# Nanobody swaps against a bacterial SET domain-containing protein

The target is a bacterial SET domain-containing protein: MDHPLVYVKESVIHGKGLFAKQTIKAGAIIGEIAGKPAADDGPYVLWLDEDSRLAIEVQNVFKYINHNPEPNACYYDDLTVVALRDIEKDEEITHHYGECWDE

The starting nanobody, numbered sequentially like the target, is: DVQLVESGGGLVQPGGSLRLSCAASGRTDGLPRMGWFRQAPGKAREFVVAIIRDIPLSDAVSLEGRFTISRDNAKNTVYLQINSLRPEDTAVYYCASGRVVRIRGFLSGKSVDYWGQGTLVTVSS

Folding the sequences together gives this model.
Amino acid sequence: MDHPLVYVKESVIHGKGLFAKQTIKAGAIIGEIAGKPAADDGPYVLWLDEDSRLAIEVQNVFKYINHNPEPNACYYDDLTVVALRDIEKDEEITHHYGECWDE
Amino acid sequence: DVQLVESGGGLVQPGGSLRLSCAASGRTDGLPRMGWFRQAPGKAREFVVAIIRDIPLSDAVSLEGRFTISRDNAKNTVYLQINSLRPEDTAVYYCASGRVVRIRGFLSGKSVDYWGQGTLVTVSS
Repeated sequence: MDHPLVYVKESVIHGKGLFAKQTIKAGAIIGEIAGKPAADDGPYVLWLDEDSRLAIEVQNVFKYINHNPEPNACYYDDLTVVALRDIEKDEEITHHYGECWDE
Repeated sequence: DVQLVESGGGLVQPGGSLRLSCAASGRTDGLPRMGWFRQAPGKAREFVVAIIRDIPLSDAVSLEGRFTISRDNAKNTVYLQINSLRPEDTAVYYCASGRVVRIRGFLSGKSVDYWGQGTLVTVSS
């Protein structure tokens, strides 16, 4: 999976992870999630809203984004992935559901 | 400067089907989120289904797979196919669209940029 800002490599967190190819500034769009609707949980399923049970089975490079309780990225319901803070080259990109600046 | 016009509502019998249309006009490029909400008499408006870029999203468990959204980008139109209609589906159905990126709240109706006027669906035995 080729992407201008991220690459996949083994993670110290879990399995494979998503890593920055270059410095990514806070607030920048890292990319867009691509996938298909999911009815059930699974290894590459991202939940868009805890209350609405809406989920995507991710089919692009963002399926490798790992969870971290102190994340550096988030995703929105328009399927964009955005940096929460500066992410350095080769730093792992991670998320934690509910941590976004959307309000 | 986006206008959404719903059509296709009407009176139907339980078990029937209906196809709603929502035509968008004006500055329609760059609308990554379109969807349908409904409001039954005496109830709050609720999310039904959306299409986010070409990915349809619905709670298939609670809607039992009866609601299908599709999009014709050449016509700037989204459709809602409703099958196996039940009396509790009686509501005004609203088309909704969102242009702003990097924001949440479209699925709850909080960050909807454009609403249609609605089309009434009545399901009665």

All structures and outcomes described here are a structural model's predictions, unverified by measurement.

## CDR1 and the target's acidic side chains

How would you categorise P32R in prediction: affinity-enhancing, affinity-reducing or affinity-neutral?

Predicted to be affinity-enhancing. The starting design has no reliable placement on the target, whereas the binder's new Arg32 forms salt bridges with target Glu32 and Asp78 and hydrogen-bonds to the Asp78 backbone. A long, positive side chain probably anchors CDR1 to these acids as proline cannot. The swap is kept.

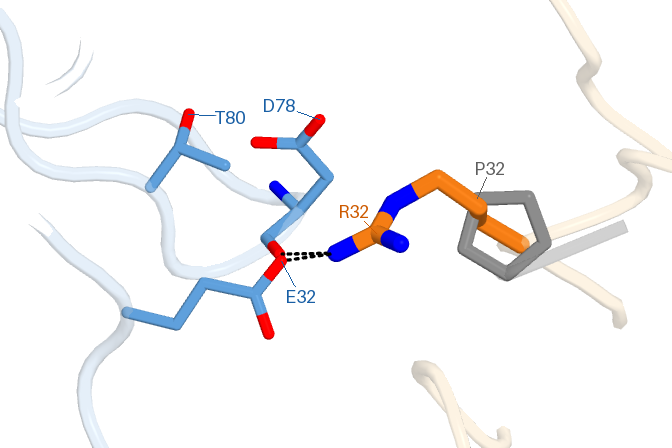
P32R near target Glu32, Asp78 and Thr80, with the old side chain gray, the new one orange and target residues blue. Here and below, any dashes link polar atoms that lie close in one sampled model; only those that persist from model to model count as bonds in the text.

## CDR2 and neighbouring CDR3 contacts

Is predicted binding gained or reduced with L57P/F106Y?

Sharply reduced, in the model. Binder Leu57 rests against target Leu48, and the Phe106 backbone hydrogen-bonds to target Asp77, but the variant has no convincing pose. Proline may distort CDR2, though the two swaps cannot be judged separately.

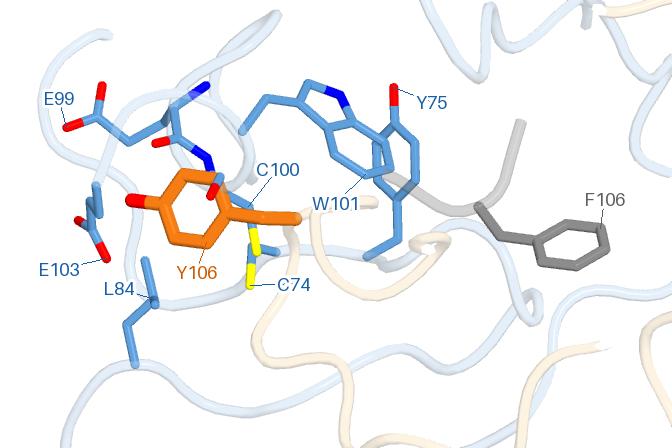
F106Y laid onto the earlier pose, near target Tyr75, Glu99 and Trp101.

A basic question: what is I55H/L57M expected to do to affinity?

It is expected to reduce it greatly. Binder Ile55 and Leu57 lie against target Ile56 and Leu48 respectively, and after the swaps the model cannot place the binder reliably. Polar histidine and flexible methionine may fit this greasy patch less well.

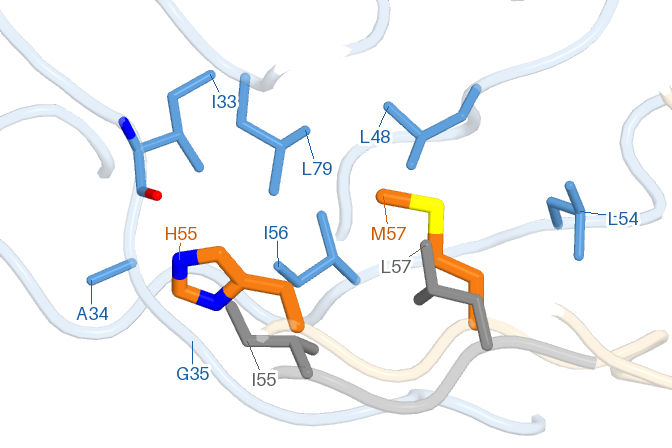
I55H/L57M near target Leu48, Ile56 and Leu79.

Would R53Y/P56V/R102F be preferred over the best design so far?

No, its predicted binding is far weaker, with no dependable pose. Binder Arg53 had a salt bridge to target Glu32, a hydrogen bond to the Ile33 backbone and contact with Leu79. Binder Pro56 met target Pro37, while Arg102 reached target Tyr76 and the Gly27 backbone. Removing positive charge beside an acidic surface is a plausible cause.

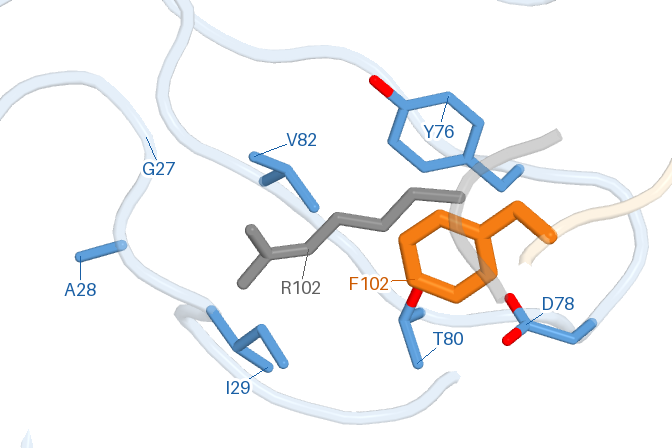
R102F near target Gly27, Tyr76 and Asp78.

With S58A, does the modelled binder become less sticky toward the target?

No, it is predicted to become stickier, and Ala58 is carried forward. Both serine and alanine at this CDR2 position only graze target Leu54, so the contacts do not explain the gain.

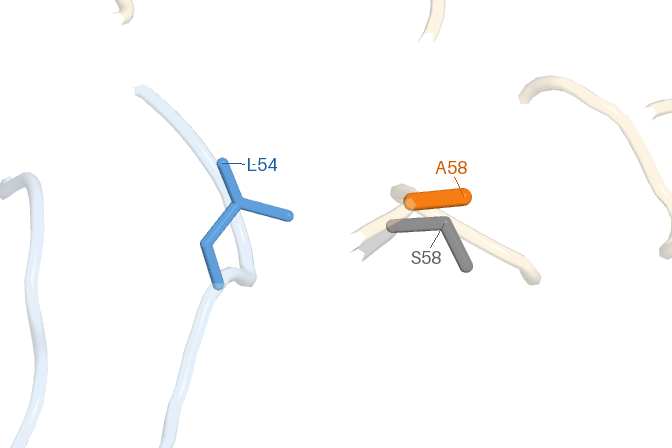
S58A beside target Leu54.

## CDR3 around target Asp77, with CDR2 alongside

Weaker or stronger in prediction: the binder with F106I/S108Y?

Weaker, as modelled. The backbone hydrogen bond from binder Phe106 to target Asp77 disappears, and Ile106 only brushes target Leu48, Asp49 and Glu99. Tyr108 makes a backbone hydrogen bond with Leu48, where serine had no lasting contact. The pose shifts, however, and among other changes binder Arg102 leaves target Gly27 and Val82.

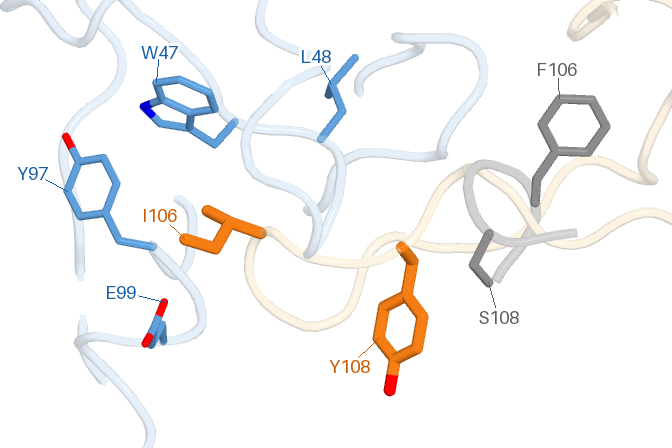
F106I/S108Y near target Trp47, Leu48 and Glu99, with the old binder laid onto the new pose.

Which predicted category fits V100L/G105Y/S108Y: affinity-enhancing, affinity-reducing or affinity-neutral?

Strongly affinity-reducing, by prediction. Binder Val100 and Gly105 sit lightly against target Asp78 and Asp77 respectively, and Ser108 has no steady partner. With all three enlarged, no credible pose emerges, perhaps because CDR3 cannot accommodate the bulk.

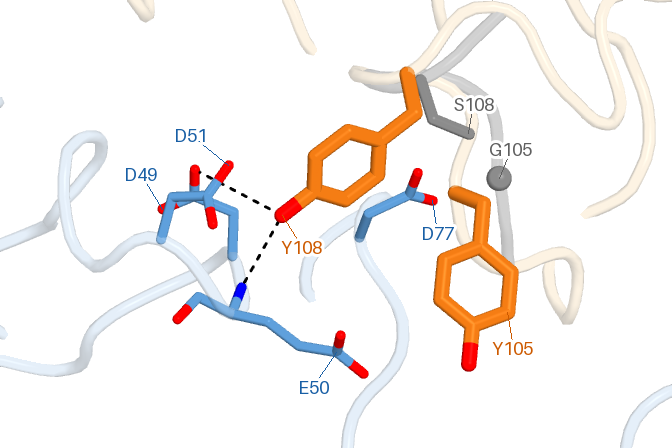
G105Y/S108Y near target Asp49, Glu50, Asp51 and Asp77.

Does I55P/G105T/L107P gain or lose predicted binding?

It loses a great deal in the model, along with any reliable placement. Binder Ile55 had covered target Lys36, Pro37 and Ile56, and Gly105 had skimmed Asp77. Binder Leu107 had met target Leu54 and Asp77, bonding to the latter through its backbone. Proline lacks a backbone NH, and together these swaps probably restrict both loops.

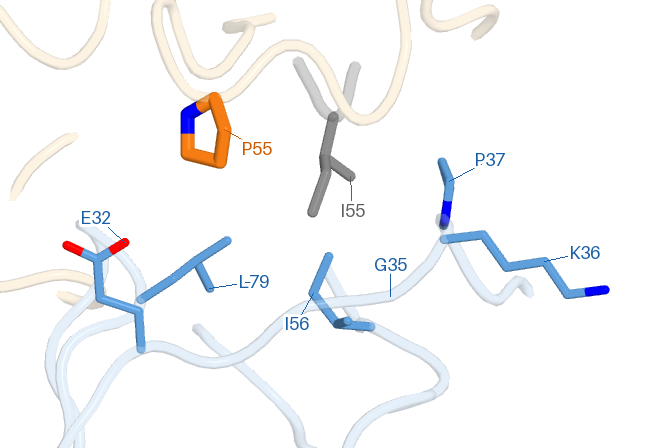
I55P laid onto the earlier pose, near target Lys36, Pro37 and Ile56.

What does L57F/R102S/I103V do to computed affinity?

It leaves predicted affinity about the same and is not kept. Binder Phe57 adds target Pro37 and Leu79 to leucine's partners, Leu48 and Ile56. Ser102 trades arginine's contacts with target Gly27, Ile29, Tyr76 and Val82 for backbone hydrogen bonds to Asp77. Val103 settles against target Tyr76, Gly98 and Cys100, where isoleucine only grazed Tyr76 and Asp77. Binder Arg53, Ile55 and Pro56 lose some packing, so gains and losses may cancel.

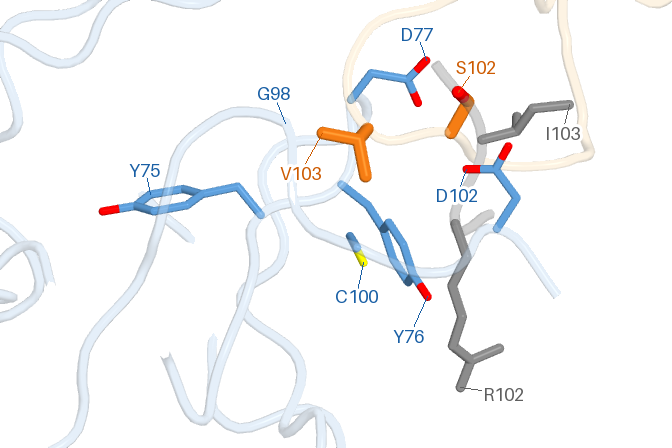
R102S/I103V near target Tyr76, Asp77 and Cys100, with the old binder laid onto the new pose.

Would S108Y alone be preferred for engaging the target?

No, the best design so far is predicted to bind better. Binder Ser108 has no steady contact, and tyrosine merely brushes target Leu48 and Asp49. The pose moves: binder Val101 gains a backbone bond to target Asp77, but Arg53 leaves target Leu79 and Arg102 loses Gly27. The ring seems to disturb the fit for little return.

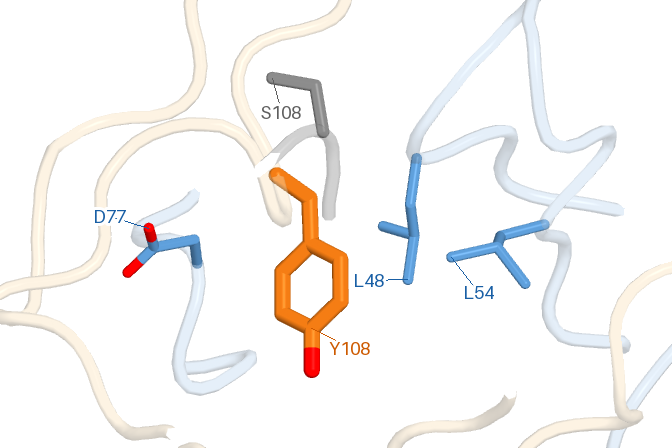
S108Y near target Leu48, Leu54 and Asp77, with the old binder laid onto the new pose.

Does V101R/I103L/R104G make the modelled binder less sticky?

No, stickier by prediction, and all three swaps are kept. Binder Val101 hardly reached target Asp78, whereas Arg101 forms a salt bridge with it and lies against Tyr76. Leu103 lightly touches a broader area than isoleucine, including target Tyr75 and Trp101. Gly104 gives up arginine's packing on target Tyr76, Gly98 and Cys100. Moving the positive charge toward Asp78 may help, but this round isolates no swap.

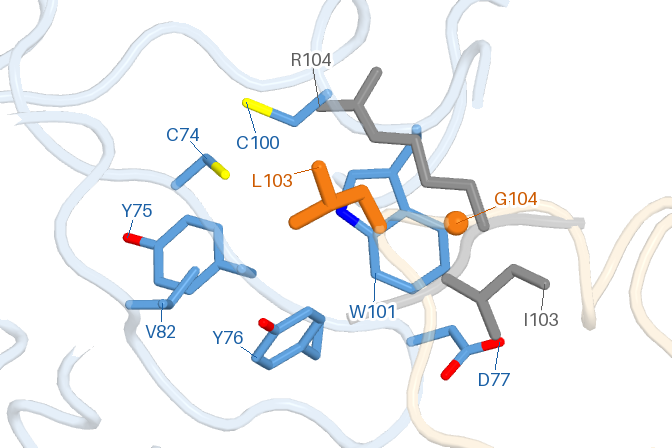
I103L/R104G near target Tyr76, Cys100 and Trp101.

## The loops facing target Pro37, Leu48 and Trp101

Is the binder with P56M/G105Y predicted to be weaker or stronger?

Weaker, in the model. Binder Pro56 sits snugly on target Pro37, which methionine only grazes. Tyr105 replaces a glycine with no steady contact but scarcely reaches target Glu50, and binder Asp59 stops packing against target Arg53. Both larger side chains seem to add little useful contact.

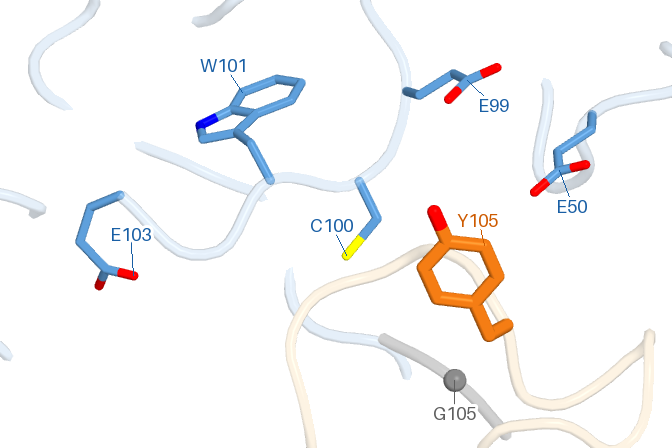
G105Y near target Glu50, Glu99 and Trp101.

How is D59E/R102K/L103A categorised for predicted affinity?

As strongly affinity-reducing, with no trustworthy modelled pose. Binder Asp59 had a salt bridge to target Arg53, the Arg102 backbone bonded to target Asp77, and Leu103 skimmed the surface around target Trp101. The charges are preserved, so side-chain shape or lost bulk probably matters.

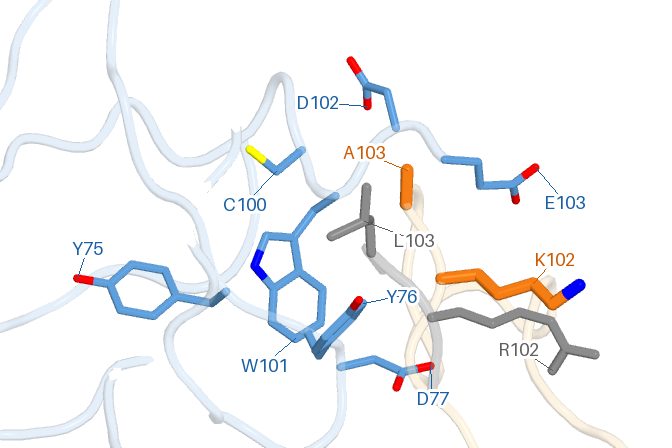
R102K/L103A laid onto the earlier pose, near target Tyr76, Asp77 and Trp101.

With L57A/F106Y/K110I, is predicted binding gained or reduced?

Heavily reduced, and the model finds no firm placement. Binder Leu57 had covered target Leu48 and Ile56, Phe106 had rested on target Asp77, and Lys110 had no regular partner. Alanine probably leaves the hydrophobic patch underfilled, although F106Y also appeared in an earlier variant that lost its pose.

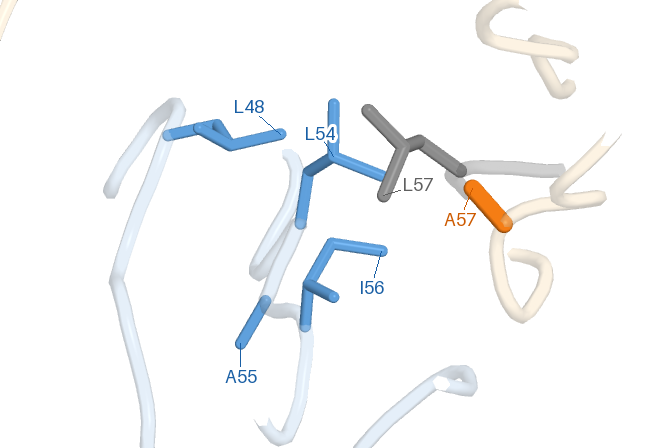
L57A near target Leu48, Leu54 and Ile56.

And what should L103V do to affinity?

It is predicted to reduce it. Binder Leu103 lightly spans target Tyr75, Tyr76, Cys100, Trp101 and Asp102, while valine packs against Cys100 alone. In this version of CDR3, leucine's longer reach may count for more than one closer contact.

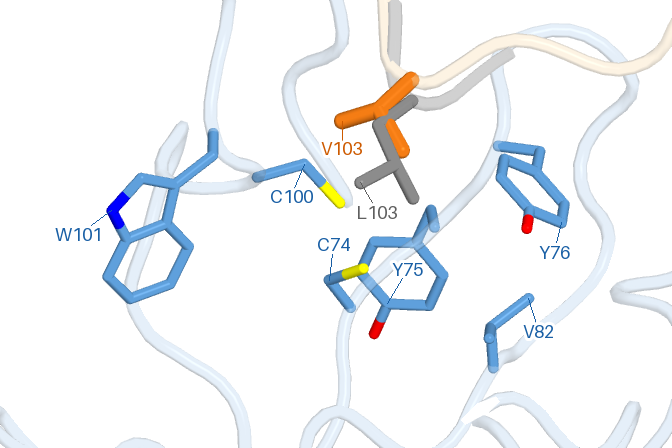
L103V near target Tyr75, Tyr76, Cys100 and Trp101.

Would L57F/L107I be preferred over the best design so far?

Yes, it is predicted to bind better, and both swaps are kept. Binder Phe57 retains target Leu48 and Ile56 and adds Pro37, Leu54 and Leu79. Ile107 keeps target Leu54 while exchanging Leu48 for Asp49, and binder Arg102 gains a hydrogen bond to the target's Glu99 backbone. The broad ring plausibly fills the hydrophobic patch better, but L57F is never tested alone, and earlier it brought no net gain with different companions.

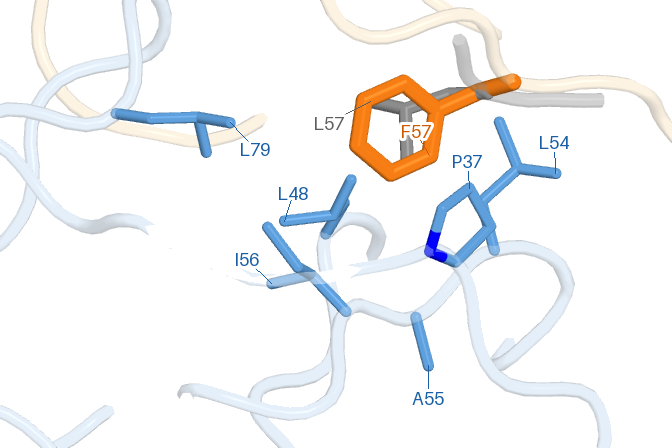
L57F among target Pro37, Leu48, Leu54, Ile56 and Leu79.

## The interface edge around target Asp49 and Arg53

Does the modelled binder become less sticky with D59L/G105Y/S111T?

Yes, far less sticky by prediction. Uncharged Leu59 cannot keep the binder's salt bridge to target Arg53 and only brushes Ser52. Thr111 loses serine's faint contact with target Asp77. Tyr105, unlike glycine, lies against target Asp49, but binder Ile107 loses that residue, Arg102 loses Glu99 and Leu103 loses Trp101.

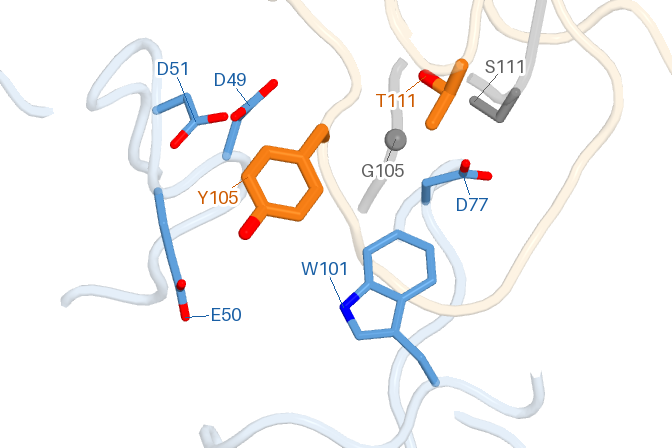
G105Y/S111T near target Asp49, Asp77 and Trp101.

Weaker or stronger in the model: the binder with G105Y alone?

Much weaker, as predicted here. Binder Gly105 has no steady contact, and tyrosine only grazes target Trp101. Binder Arg102 and Leu103 again lose target Glu99 and Trp101, and Phe57 loses Leu79. Glycine probably permits a loop shape that holds its neighbours in place. This swap could account for the previous round's drop, leaving the cost of D59L uncertain.

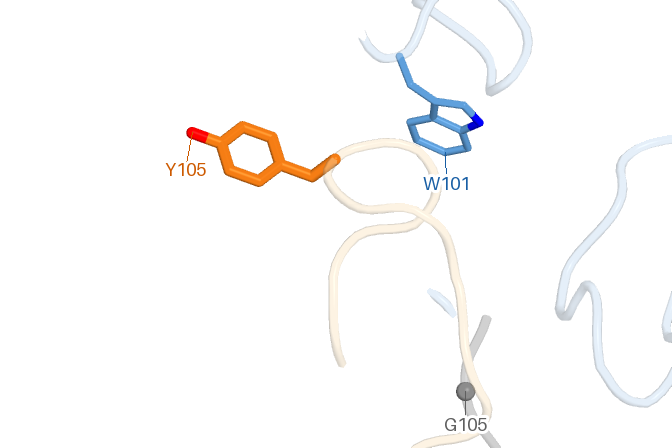
G105Y beside target Trp101, with the old binder laid onto the new pose.

Is A58S/S108Y predicted to be affinity-enhancing, affinity-reducing or affinity-neutral?

Affinity-reducing, in the model. Binder position 58 still only skims target Leu54, while Tyr108 packs against and hydrogen-bonds to target Asp49 and Asp51, which serine did not. These contacts do not explain the loss, but it agrees with earlier rounds favoring Ala58 and Ser108 individually.

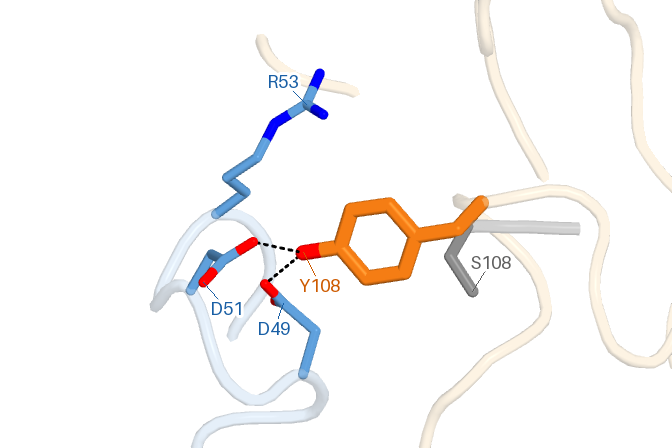
S108Y near target Asp49, Asp51 and Arg53.

## What the target wants from a binder

The best design overall carries P32R/L57F/S58A/V101R/I103L/R104G/L107I. It is predicted to bind far better than the start, with moderate confidence in its interface.

Its sequence is: DVQLVESGGGLVQPGGSLRLSCAASGRTDGLRRMGWFRQAPGKAREFVVAIIRDIPFADAVSLEGRFTISRDNAKNTVYLQINSLRPEDTAVYYCASGRVRRLGGFISGKSVDYWGQGTLVTVSS

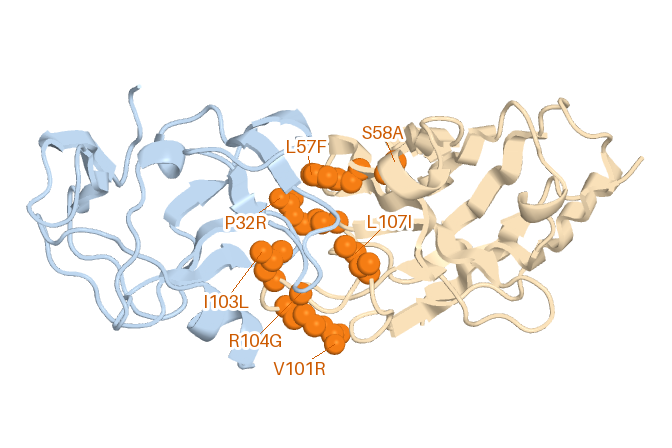
The final complex, with the target pale blue, the binder pale orange and side chains that differ from the start as orange spheres.

The predictions favor arginines facing the target's acidic patch. Binder Arg32 pairs with target Glu32 and Asp78, Arg33 with Asp77, and Arg53 with Glu32. Nearby, binder Asp59 supplies the opposite charge to target Arg53.

They also favor broad hydrophobic cover of target Pro37, Leu48, Leu54, Ile56 and Leu79. Binder Phe57 spans this patch, supported by Phe47, Ile52, Ile55 and Ile107. Alanine is preferred to serine at binder position 58.

In CDR3, backbone geometry appears as important as side chains. In the final model, binder Val100 rests on target Tyr76 and Asp78, Arg101 bonds through its backbone to Asp77, and Arg102 reaches Cys74, Tyr76 and the Glu99 backbone. Leu103, favored over valine, packs against target Leu48, Tyr75, Asp77 and Trp101 and makes a backbone bond with Tyr75.

The predictions argue most clearly against tyrosine at binder positions 105 and 108, where glycine and serine do better without steady contacts of their own. New prolines in the loops, a small residue at 57, tyrosine at 106 and removal of Arg53 also look unfavorable, though each is tested only alongside other swaps.